# Substitutions in a minibinder against a VCBS repeat-containing protein

The target, a VCBS repeat-containing protein from Sphingomonadales: MIATMVLALFGQAASAPAQLPHGVLYDYYEAAQMCDGMGALGELTIYPEFAQLVDLNGDGVPDVIVDYAGLSCSGGASLYAAGSSGYPLKIYLGGATELEPAYETAVRGWSLLDTPDGPALELVTAGGSACGTANRSQSCSFQLSWYRNGFMEGPRRAAR

The starting minibinder, 83 residues in three helices: VEKEIEEIEEVVKEQGITEEEFEASLKDALRFFKRQLKKFEKEVEGKSGEEKEKLFEEFLKQQLRVFRQHLKFLKEIKKMAQQ

The predicted pose of the binder on its target:
Amino acid sequence: MIATMVLALFGQAASAPAQLPHGVLYDYYEAAQMCDGMGALGELTIYPEFAQLVDLNGDGVPDVIVDYAGLSCSGGASLYAAGSSGYPLKIYLGGATELEPAYETAVRGWSLLDTPDGPALELVTAGGSACGTANRSQSCSFQLSWYRNGFMEGPRRAAR
Amino acid sequence: VEKEIEEIEEVVKEQGITEEEFEASLKDALRFFKRQLKKFEKEVEGKSGEEKEKLFEEFLKQQLRVFRQHLKFLKEIKKMAQQ
Repeated sequence: MIATMVLALFGQAASAPAQLPHGVLYDYYEAAQMCDGMGALGELTIYPEFAQLVDLNGDGVPDVIVDYAGLSCSGGASLYAAGSSGYPLKIYLGGATELEPAYETAVRGWSLLDTPDGPALELVTAGGSACGTANRSQSCSFQLSWYRNGFMEGPRRAAR
Repeated sequence: VEKEIEEIEEVVKEQGITEEEFEASLKDALRFFKRQLKKFEKEVEGKSGEEKEKLFEEFLKQQLRVFRQHLKFLKEIKKMAQQ
């Protein structure tokens, strides 16, 4: 009976009040598929940091911050890293059905900020001329906030 | 394939996954599967029919293993959606 259901589709509406954006589910499935490709020992671990819910655009529906540093694959310790740039960070708007994130970059770190204009992120990225650092090892930082119909990056500066 | 299905059945039993939870999870997995199938079809373009059959069997086994992992962590995924 369960085997018959593996390929079946049901038209029933889900009763759960909140669902993850489709892109978040796809990110998870892709990560699991990549980890499985590491061989028989590839087991994926998801840490709480992987998907964090915050209403970033003020519409009352939690948006999702996806941080690939919150994934671990037993078959490959660096599988999800973006090299020296850190890990992918993606933001999906709550309720989104498109697979593309509303914002995507590679970060070495990030944090949430309370600002007079609402919640924002502080992003820490690889360094260079964009923020006046001598080389990539001296990181940049900038704020990311919602404005009208998209995320806007603030001025980059040398990270502390 | 039968091995992978048996493993899914074991996870359903061990995790106490309800029929409703299984159906919802299967719907999500099928959405992912359809996207991966399009990629698979592109990757095997130009290969012999015999080679395509062998590769498709491995592809299907992989998709079932991925679905098993989803079910194994279903509670964690639900916590993310509720927070």

The site centres on a helical stretch of the target bearing Tyr26, Tyr28, Tyr29, Glu30, Gln33 and Asp36, and extends to strands at Leu44–Ile46 and Ala51–Leu53. Binder helices 2 and 3 make most of the contact.

All structures and binding effects described here are computed, and none comes from a laboratory experiment. Each step alters the parent sequence, meaning the best design so far, and is compared with it.

## Step 1: D28H+R35Y

In binder helix 2, Asp28 grazes target Leu25 and Tyr29, and Arg35 rests on target Tyr26. What if both become aromatic?

Prediction: The variant ranks lower and is set aside. It has no reliable placement, so contacts cannot explain the loss.

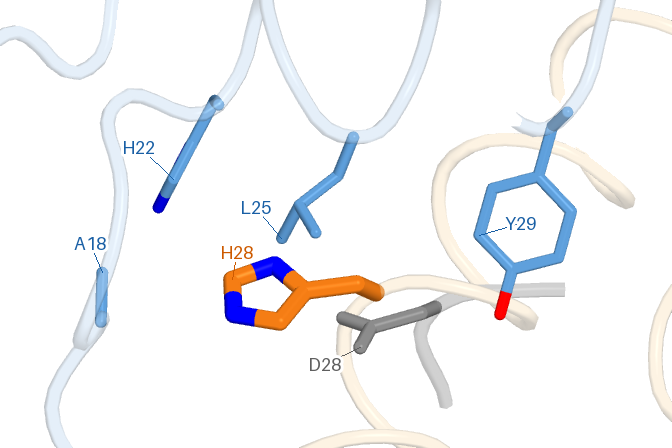
D28H, with the old side chain gray, the new one orange, and target Ala18, His22, Leu25 and Tyr29 blue. The close-ups each come from a single predicted structure, whose polar contacts are dashed; a bond that most other predictions lack is treated as absent in the text.

## Step 2: F32Y

Binder Phe32, in helix 2, nestles among target Tyr26, Tyr29, Glu30 and Gln33. What does adding a hydroxyl do?

Prediction: The substitution is predicted to be neutral and is not kept. Tyr32 retains those neighbours and hydrogen-bonds to Glu30 and Gln33, perhaps only repaying the cost of displacing water.

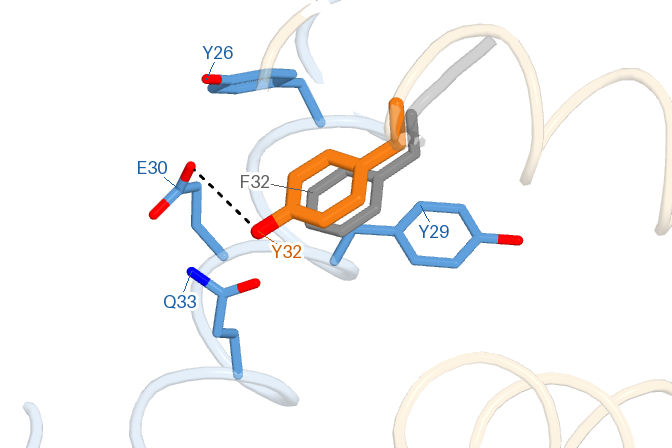
F32Y among target Tyr26, Tyr29, Glu30 and Gln33.

## Step 3: R35Y+R68K

Binder Arg35 lies against target Tyr26, while Arg68, in binder helix 3, has no consistent partner. How do tyrosine and lysine compare?

Prediction: The ranking is essentially unchanged, and the parent sequence stays. The variant's placement is uncertain, leaving its contacts unknown.

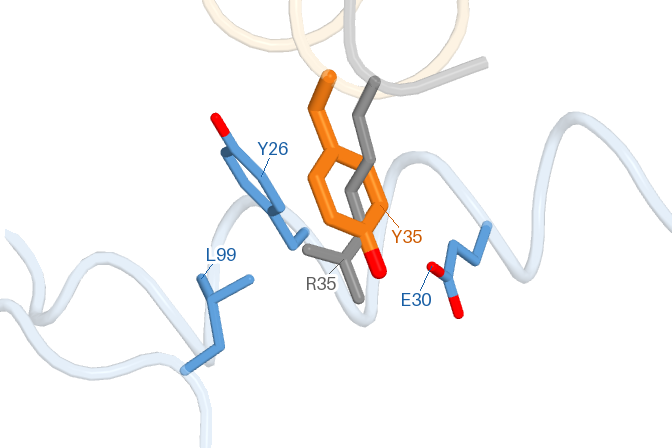
R35Y beside target Tyr26, Glu30 and Leu99.

## Step 4: L26V

Binder Leu26, in helix 2, brushes target Met5, Val6 and Ala8. Does shortening it matter?

Prediction: The two designs are about level by the score, so leucine remains. Val26 makes no lasting contact, suggesting that those light touches contribute little.

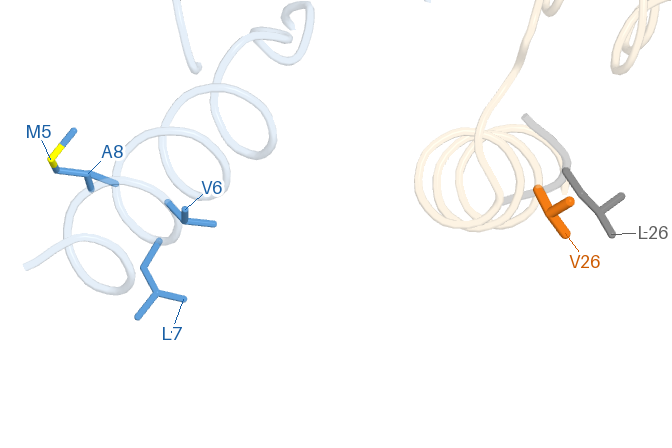
L26V near target Met5, Val6, Leu7 and Ala8.

## Step 5: F73Q

Binder Phe73, in helix 3, just reaches target Tyr28 and Leu44. What happens when an amide replaces the ring?

Prediction: The modelled interface improves greatly, and F73Q enters the parent sequence. Gln73 fits against target Tyr28 and Ile46 and hydrogen-bonds to the Leu44 backbone. A flexible amide probably suits this strand because it can satisfy a backbone polar group, as a phenyl ring cannot. Elsewhere, binder Gln83 gains a hydrogen bond to the target's Ala51 backbone.

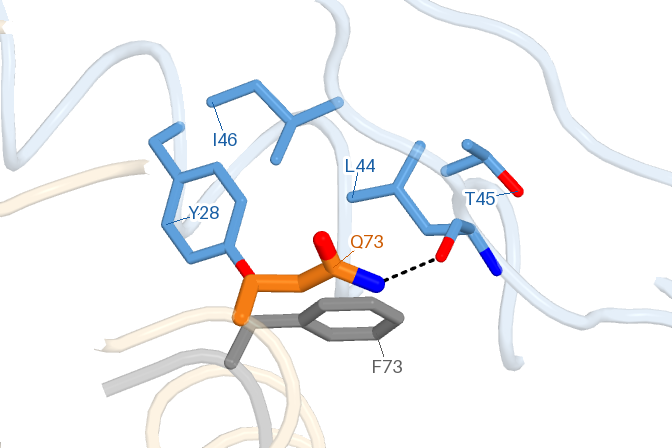
F73Q with target Tyr28, Leu44, Thr45 and Ile46.

## Step 6: R65M

Binder Arg65, in helix 3, forms a salt bridge with target Asp36. How does uncharged methionine fare?

Prediction: It is expected to reduce affinity sharply and is dropped. Met65 hardly meets Asp36, the binder shifts, and binder Gln62 loses its own hydrogen bond to that aspartate. The charge pair appears to anchor the helix.

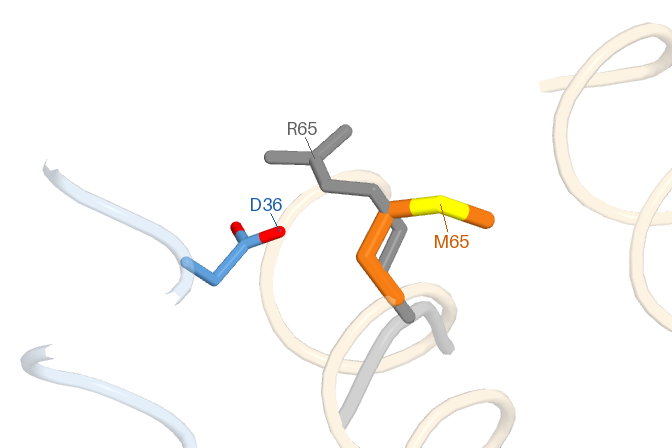
R65M opposite target Asp36.

## Step 7: A24K

Binder Ala24, in helix 2, skims target Ala14. What does a long, charged side chain do here?

Prediction: The variant is inferior by the score, so alanine stays. Lys24 only grazes target Gln19, and binder Gln73 loses its packing with target Tyr28. The local contacts offer no clear cause.

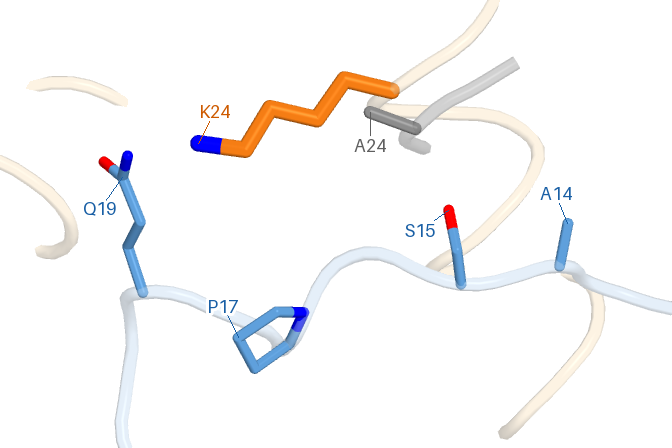
A24K near target Ala14, Ser15, Pro17 and Gln19.

## Step 8: L30V

In the current parent sequence, Leu30 of binder helix 2 leans on target Phe10. What follows from a change to valine?

Prediction: The modelled interface deteriorates, and leucine is retained. Val30 has no regular target partner, probably because it is too short to reach the ring.

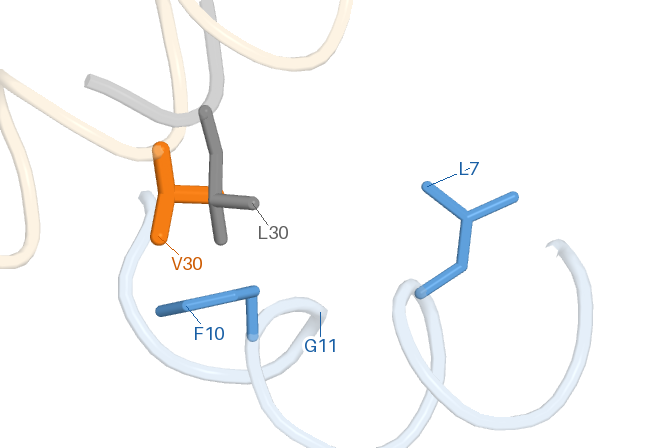
L30V near target Leu7, Phe10 and Gly11.

## Step 9: F32H+Q62K

Binder Phe32 covers target Tyr26, Tyr29, Glu30 and Gln33. Gln62, in binder helix 3, hydrogen-bonds to target Asp36 and the Gln33 backbone. How do histidine and lysine perform?

Prediction: The pair ranks far lower and is discarded. His32 hydrogen-bonds to target Gln33 but gives up Tyr26 and Glu30. Lys62 keeps the backbone bond but touches target Asp36 without bonding. Reduced ring coverage, the missing bond or both could be responsible.

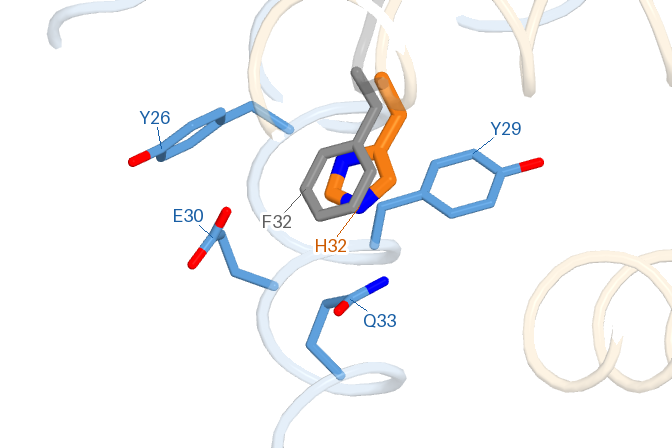
F32H among target Tyr26, Tyr29, Glu30 and Gln33.

## Step 10: R35F+V66F

Binder Arg35 contacts target Tyr26 and Leu99, while Val66, in binder helix 3, sits against target Tyr29, Ala32 and Gln33. What if both become phenylalanine?

Prediction: The combination is predicted to be strongly deleterious and is not adopted. No dependable pose emerges. A ring may overcrowd valine's space, although neither substitution is tested alone.

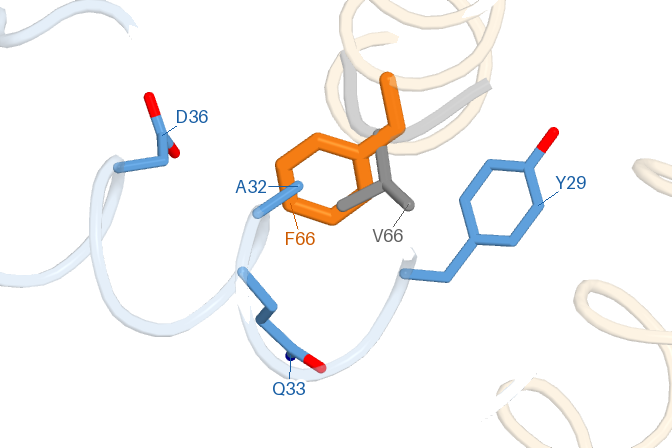
V66F facing target Tyr29, Ala32, Gln33 and Asp36.

## Step 11: L26R+E76L

Binder Leu26 now lies against target Phe10, and Glu76, in binder helix 3, against target Ile46. What comes of adding one charge and removing another?

Prediction: Together they are expected to reduce affinity, and the parent sequence stands. Arg26 trades Phe10 for target Leu9 and a hydrogen bond to the Gln12 backbone, while Leu76 spreads over target Ile46, Tyr47 and Pro48. Arginine may suit its hydrophobic surroundings poorly, but the two effects cannot be separated.

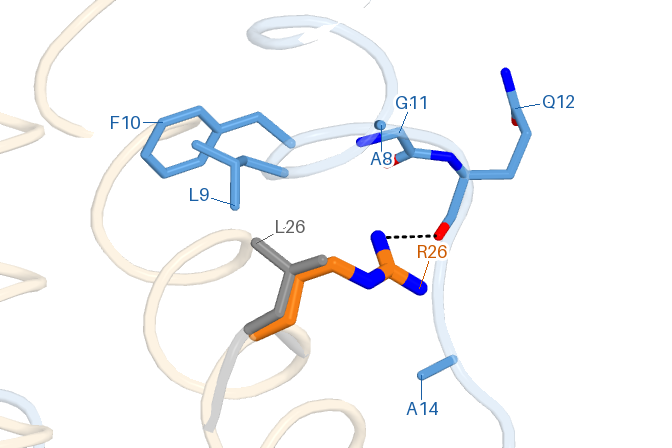
L26R alongside target Leu9, Phe10 and Gln12.

## Step 12: Q73L

Binder Gln73 touches target Tyr28 and Ile46 and bonds to the Leu44 backbone. How does similarly sized leucine compare?

Prediction: It ranks lower, so glutamine stays. Leu73 contacts target Leu44 and Ile46 but loses Tyr28 and the hydrogen bond. With phenylalanine also ranking below glutamine, the polar amide seems more useful here than hydrophobic bulk.

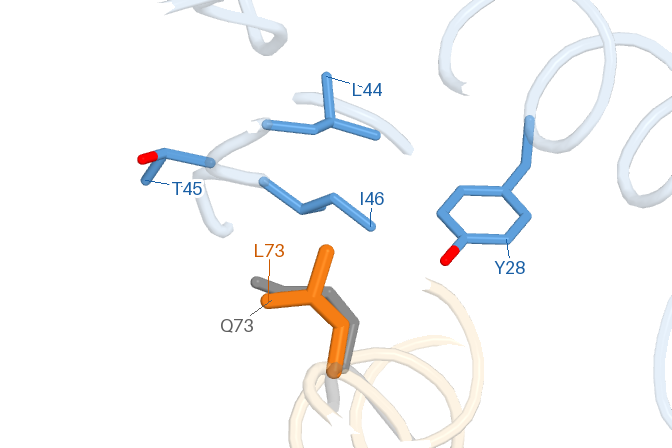
Q73L with target Tyr28, Leu44, Thr45 and Ile46.

## Step 13: L64H

Binder Leu64, in helix 3, has only glancing contact with target Phe10. What is the effect of histidine?

Prediction: The modelled interface deteriorates severely, and the substitution is dropped. His64 finds no consistent partner, and binder Phe32 loses its packing with target Gln33. So faint an original contact hardly explains the result; leucine may instead support the binder's own helix packing.

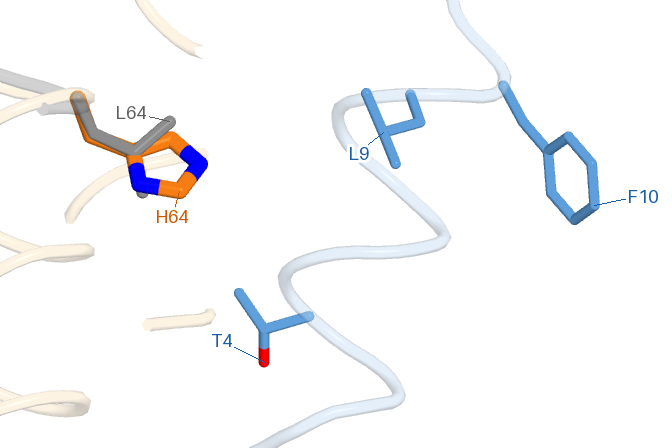
L64H near target Thr4, Leu9 and Phe10.

## Step 14: R31H+Q36T

In binder helix 2, Arg31 rests against target His22, and Gln36 hydrogen-bonds to target Gln33. What if both are shortened?

Prediction: The pair is superior by the score and joins the parent sequence. His31 makes a backbone hydrogen bond with target Tyr26, while Thr36 scarcely reaches Gln33. The helix may seat more comfortably, though this step cannot credit either substitution alone.

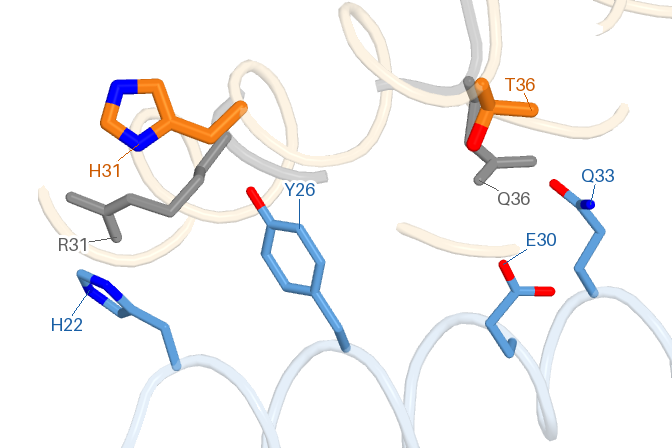
R31H+Q36T with target His22, Tyr26, Glu30 and Gln33.

## Step 15: Q83Y

The binder's C-terminal Gln83 lies along target Gln52 and Leu53 and hydrogen-bonds to the backbones of Ala51 and Leu53. How does tyrosine fare?

Prediction: It ranks far lower and is not kept. Tyr83 retains only the packing with Leu53, and binder Lys39 loses its salt bridge to target Glu30. An amide can donate to and accept from a strand backbone at once, a fit that tyrosine probably cannot reproduce.

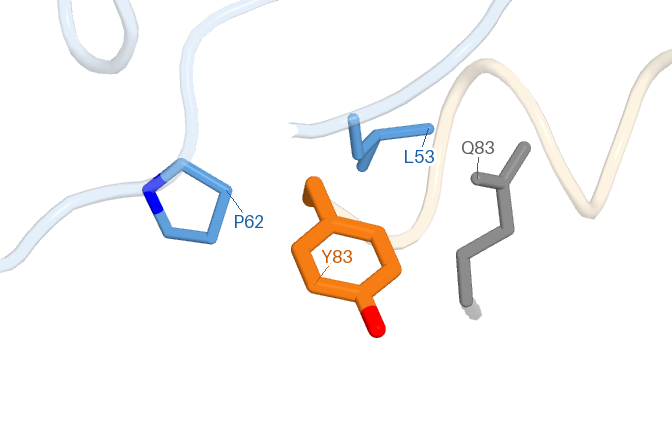
Q83Y near target Leu53 and Pro62, with the old binder laid onto the new pose.

## Step 16: E6K+T36Q

Glu6, in binder helix 1, has no regular target partner, and binder Thr36 brushes target Gln33. What if the charge is reversed and glutamine restored?

Prediction: The pair is predicted to be neutral, leaving the parent sequence unchanged. Lys6 finds no partner, and Gln36 regains its bond to target Gln33. This hints that His31 accounts for the gain in step 14, although E6K clouds the comparison.

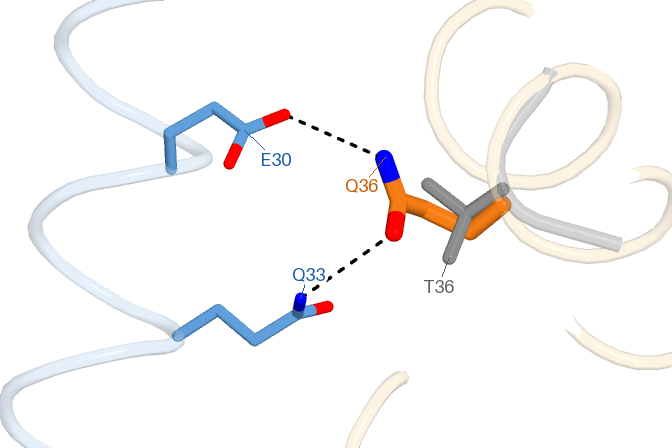
T36Q near target Glu30 and Gln33, with the old binder laid onto the new pose.

## Step 17: A29L+Q62N

Binder Ala29, in helix 2, lightly touches target Tyr29, and binder Gln62 bridges target Gln33 and Asp36. What if the first grows and the second shrinks?

Prediction: The variant is far inferior by the score and is set aside. It cannot be placed reliably, so crowding by leucine and insufficient reach by asparagine remain guesses.

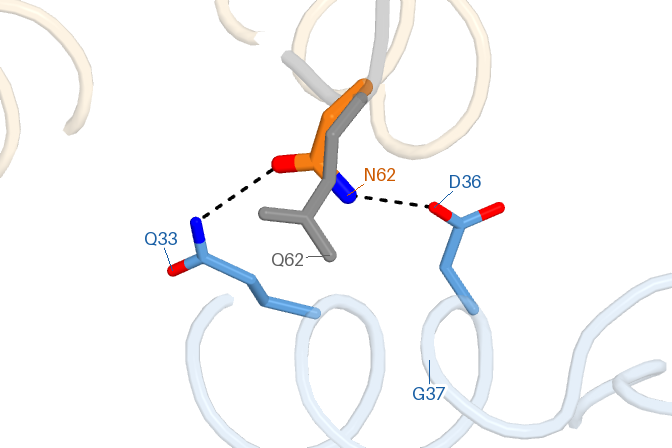
Q62N beside target Gln33, Asp36 and Gly37.

## Step 18: Q62H+E76I

Binder Gln62 bonds to target Gln33 and Asp36, while binder Glu76 now only skims target Ile46. What do histidine and isoleucine bring?

Prediction: They are expected to reduce affinity greatly and are not adopted. No trustworthy pose results. Every variant replacing Gln62 ranks far lower, suggesting that its length and amide matter, but each carries a second substitution.

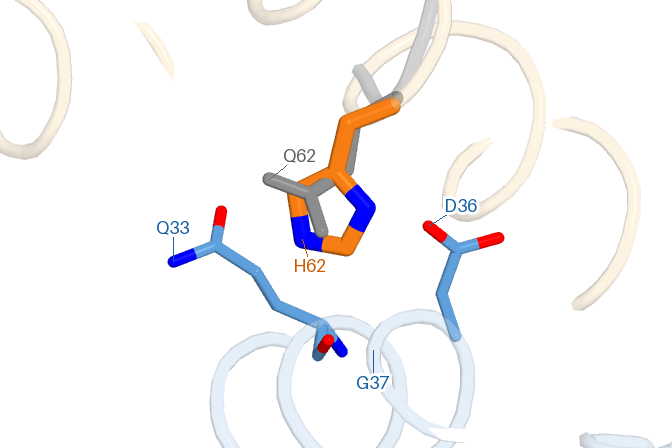
Q62H beside target Gln33, Asp36 and Gly37, with the variant laid onto the earlier design's pose.

## The resulting design: R31H+Q36T+F73Q

The best design overall ranks far higher than the start and has a confidently predicted interface: VEKEIEEIEEVVKEQGITEEEFEASLKDALHFFKRTLKKFEKEVEGKSGEEKEKLFEEFLKQQLRVFRQHLKQLKEIKKMAQQ

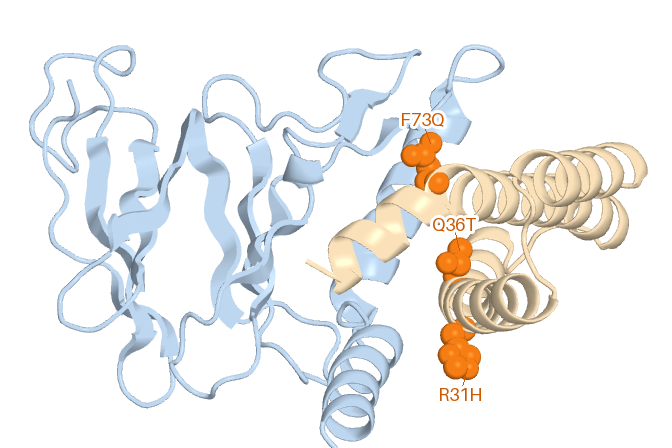
The final complex, with the target pale blue, the binder pale orange, and the side chains from R31H+Q36T+F73Q as orange spheres.

## What does this target want from a binder?

Along the target's strands, the predictions favor glutamine at binder positions 73 and 83. Gln83 bonds to the backbone of target Ala51 and Leu53. Gln73 lies against target Tyr28 and Ile46, although its Leu44 bond is not among the final contacts. Between them, binder Ile77, Met80 and Ala81 supply nonpolar packing.

On the target's helical face, they favor a broad aromatic ring at binder position 32, either phenylalanine or tyrosine, and probably a compact residue like Val66. Binder Arg35 and His70 lie against the target's tyrosines. The target's acids take complementary partners: binder Arg65 and Gln62 for Asp36, Lys39 for Glu30, and Lys72 for Glu43. Binder His31 does about equally well alongside threonine or glutamine at position 36.

The predictions disfavor removing the charge of binder Arg65, replacing the strand-facing glutamines with hydrophobic or aromatic residues, and, less certainly, changing Gln62. They also disfavor shortening binder Leu30, or putting lysine at position 24 or histidine at 64, even though those last two positions make little contact with the target.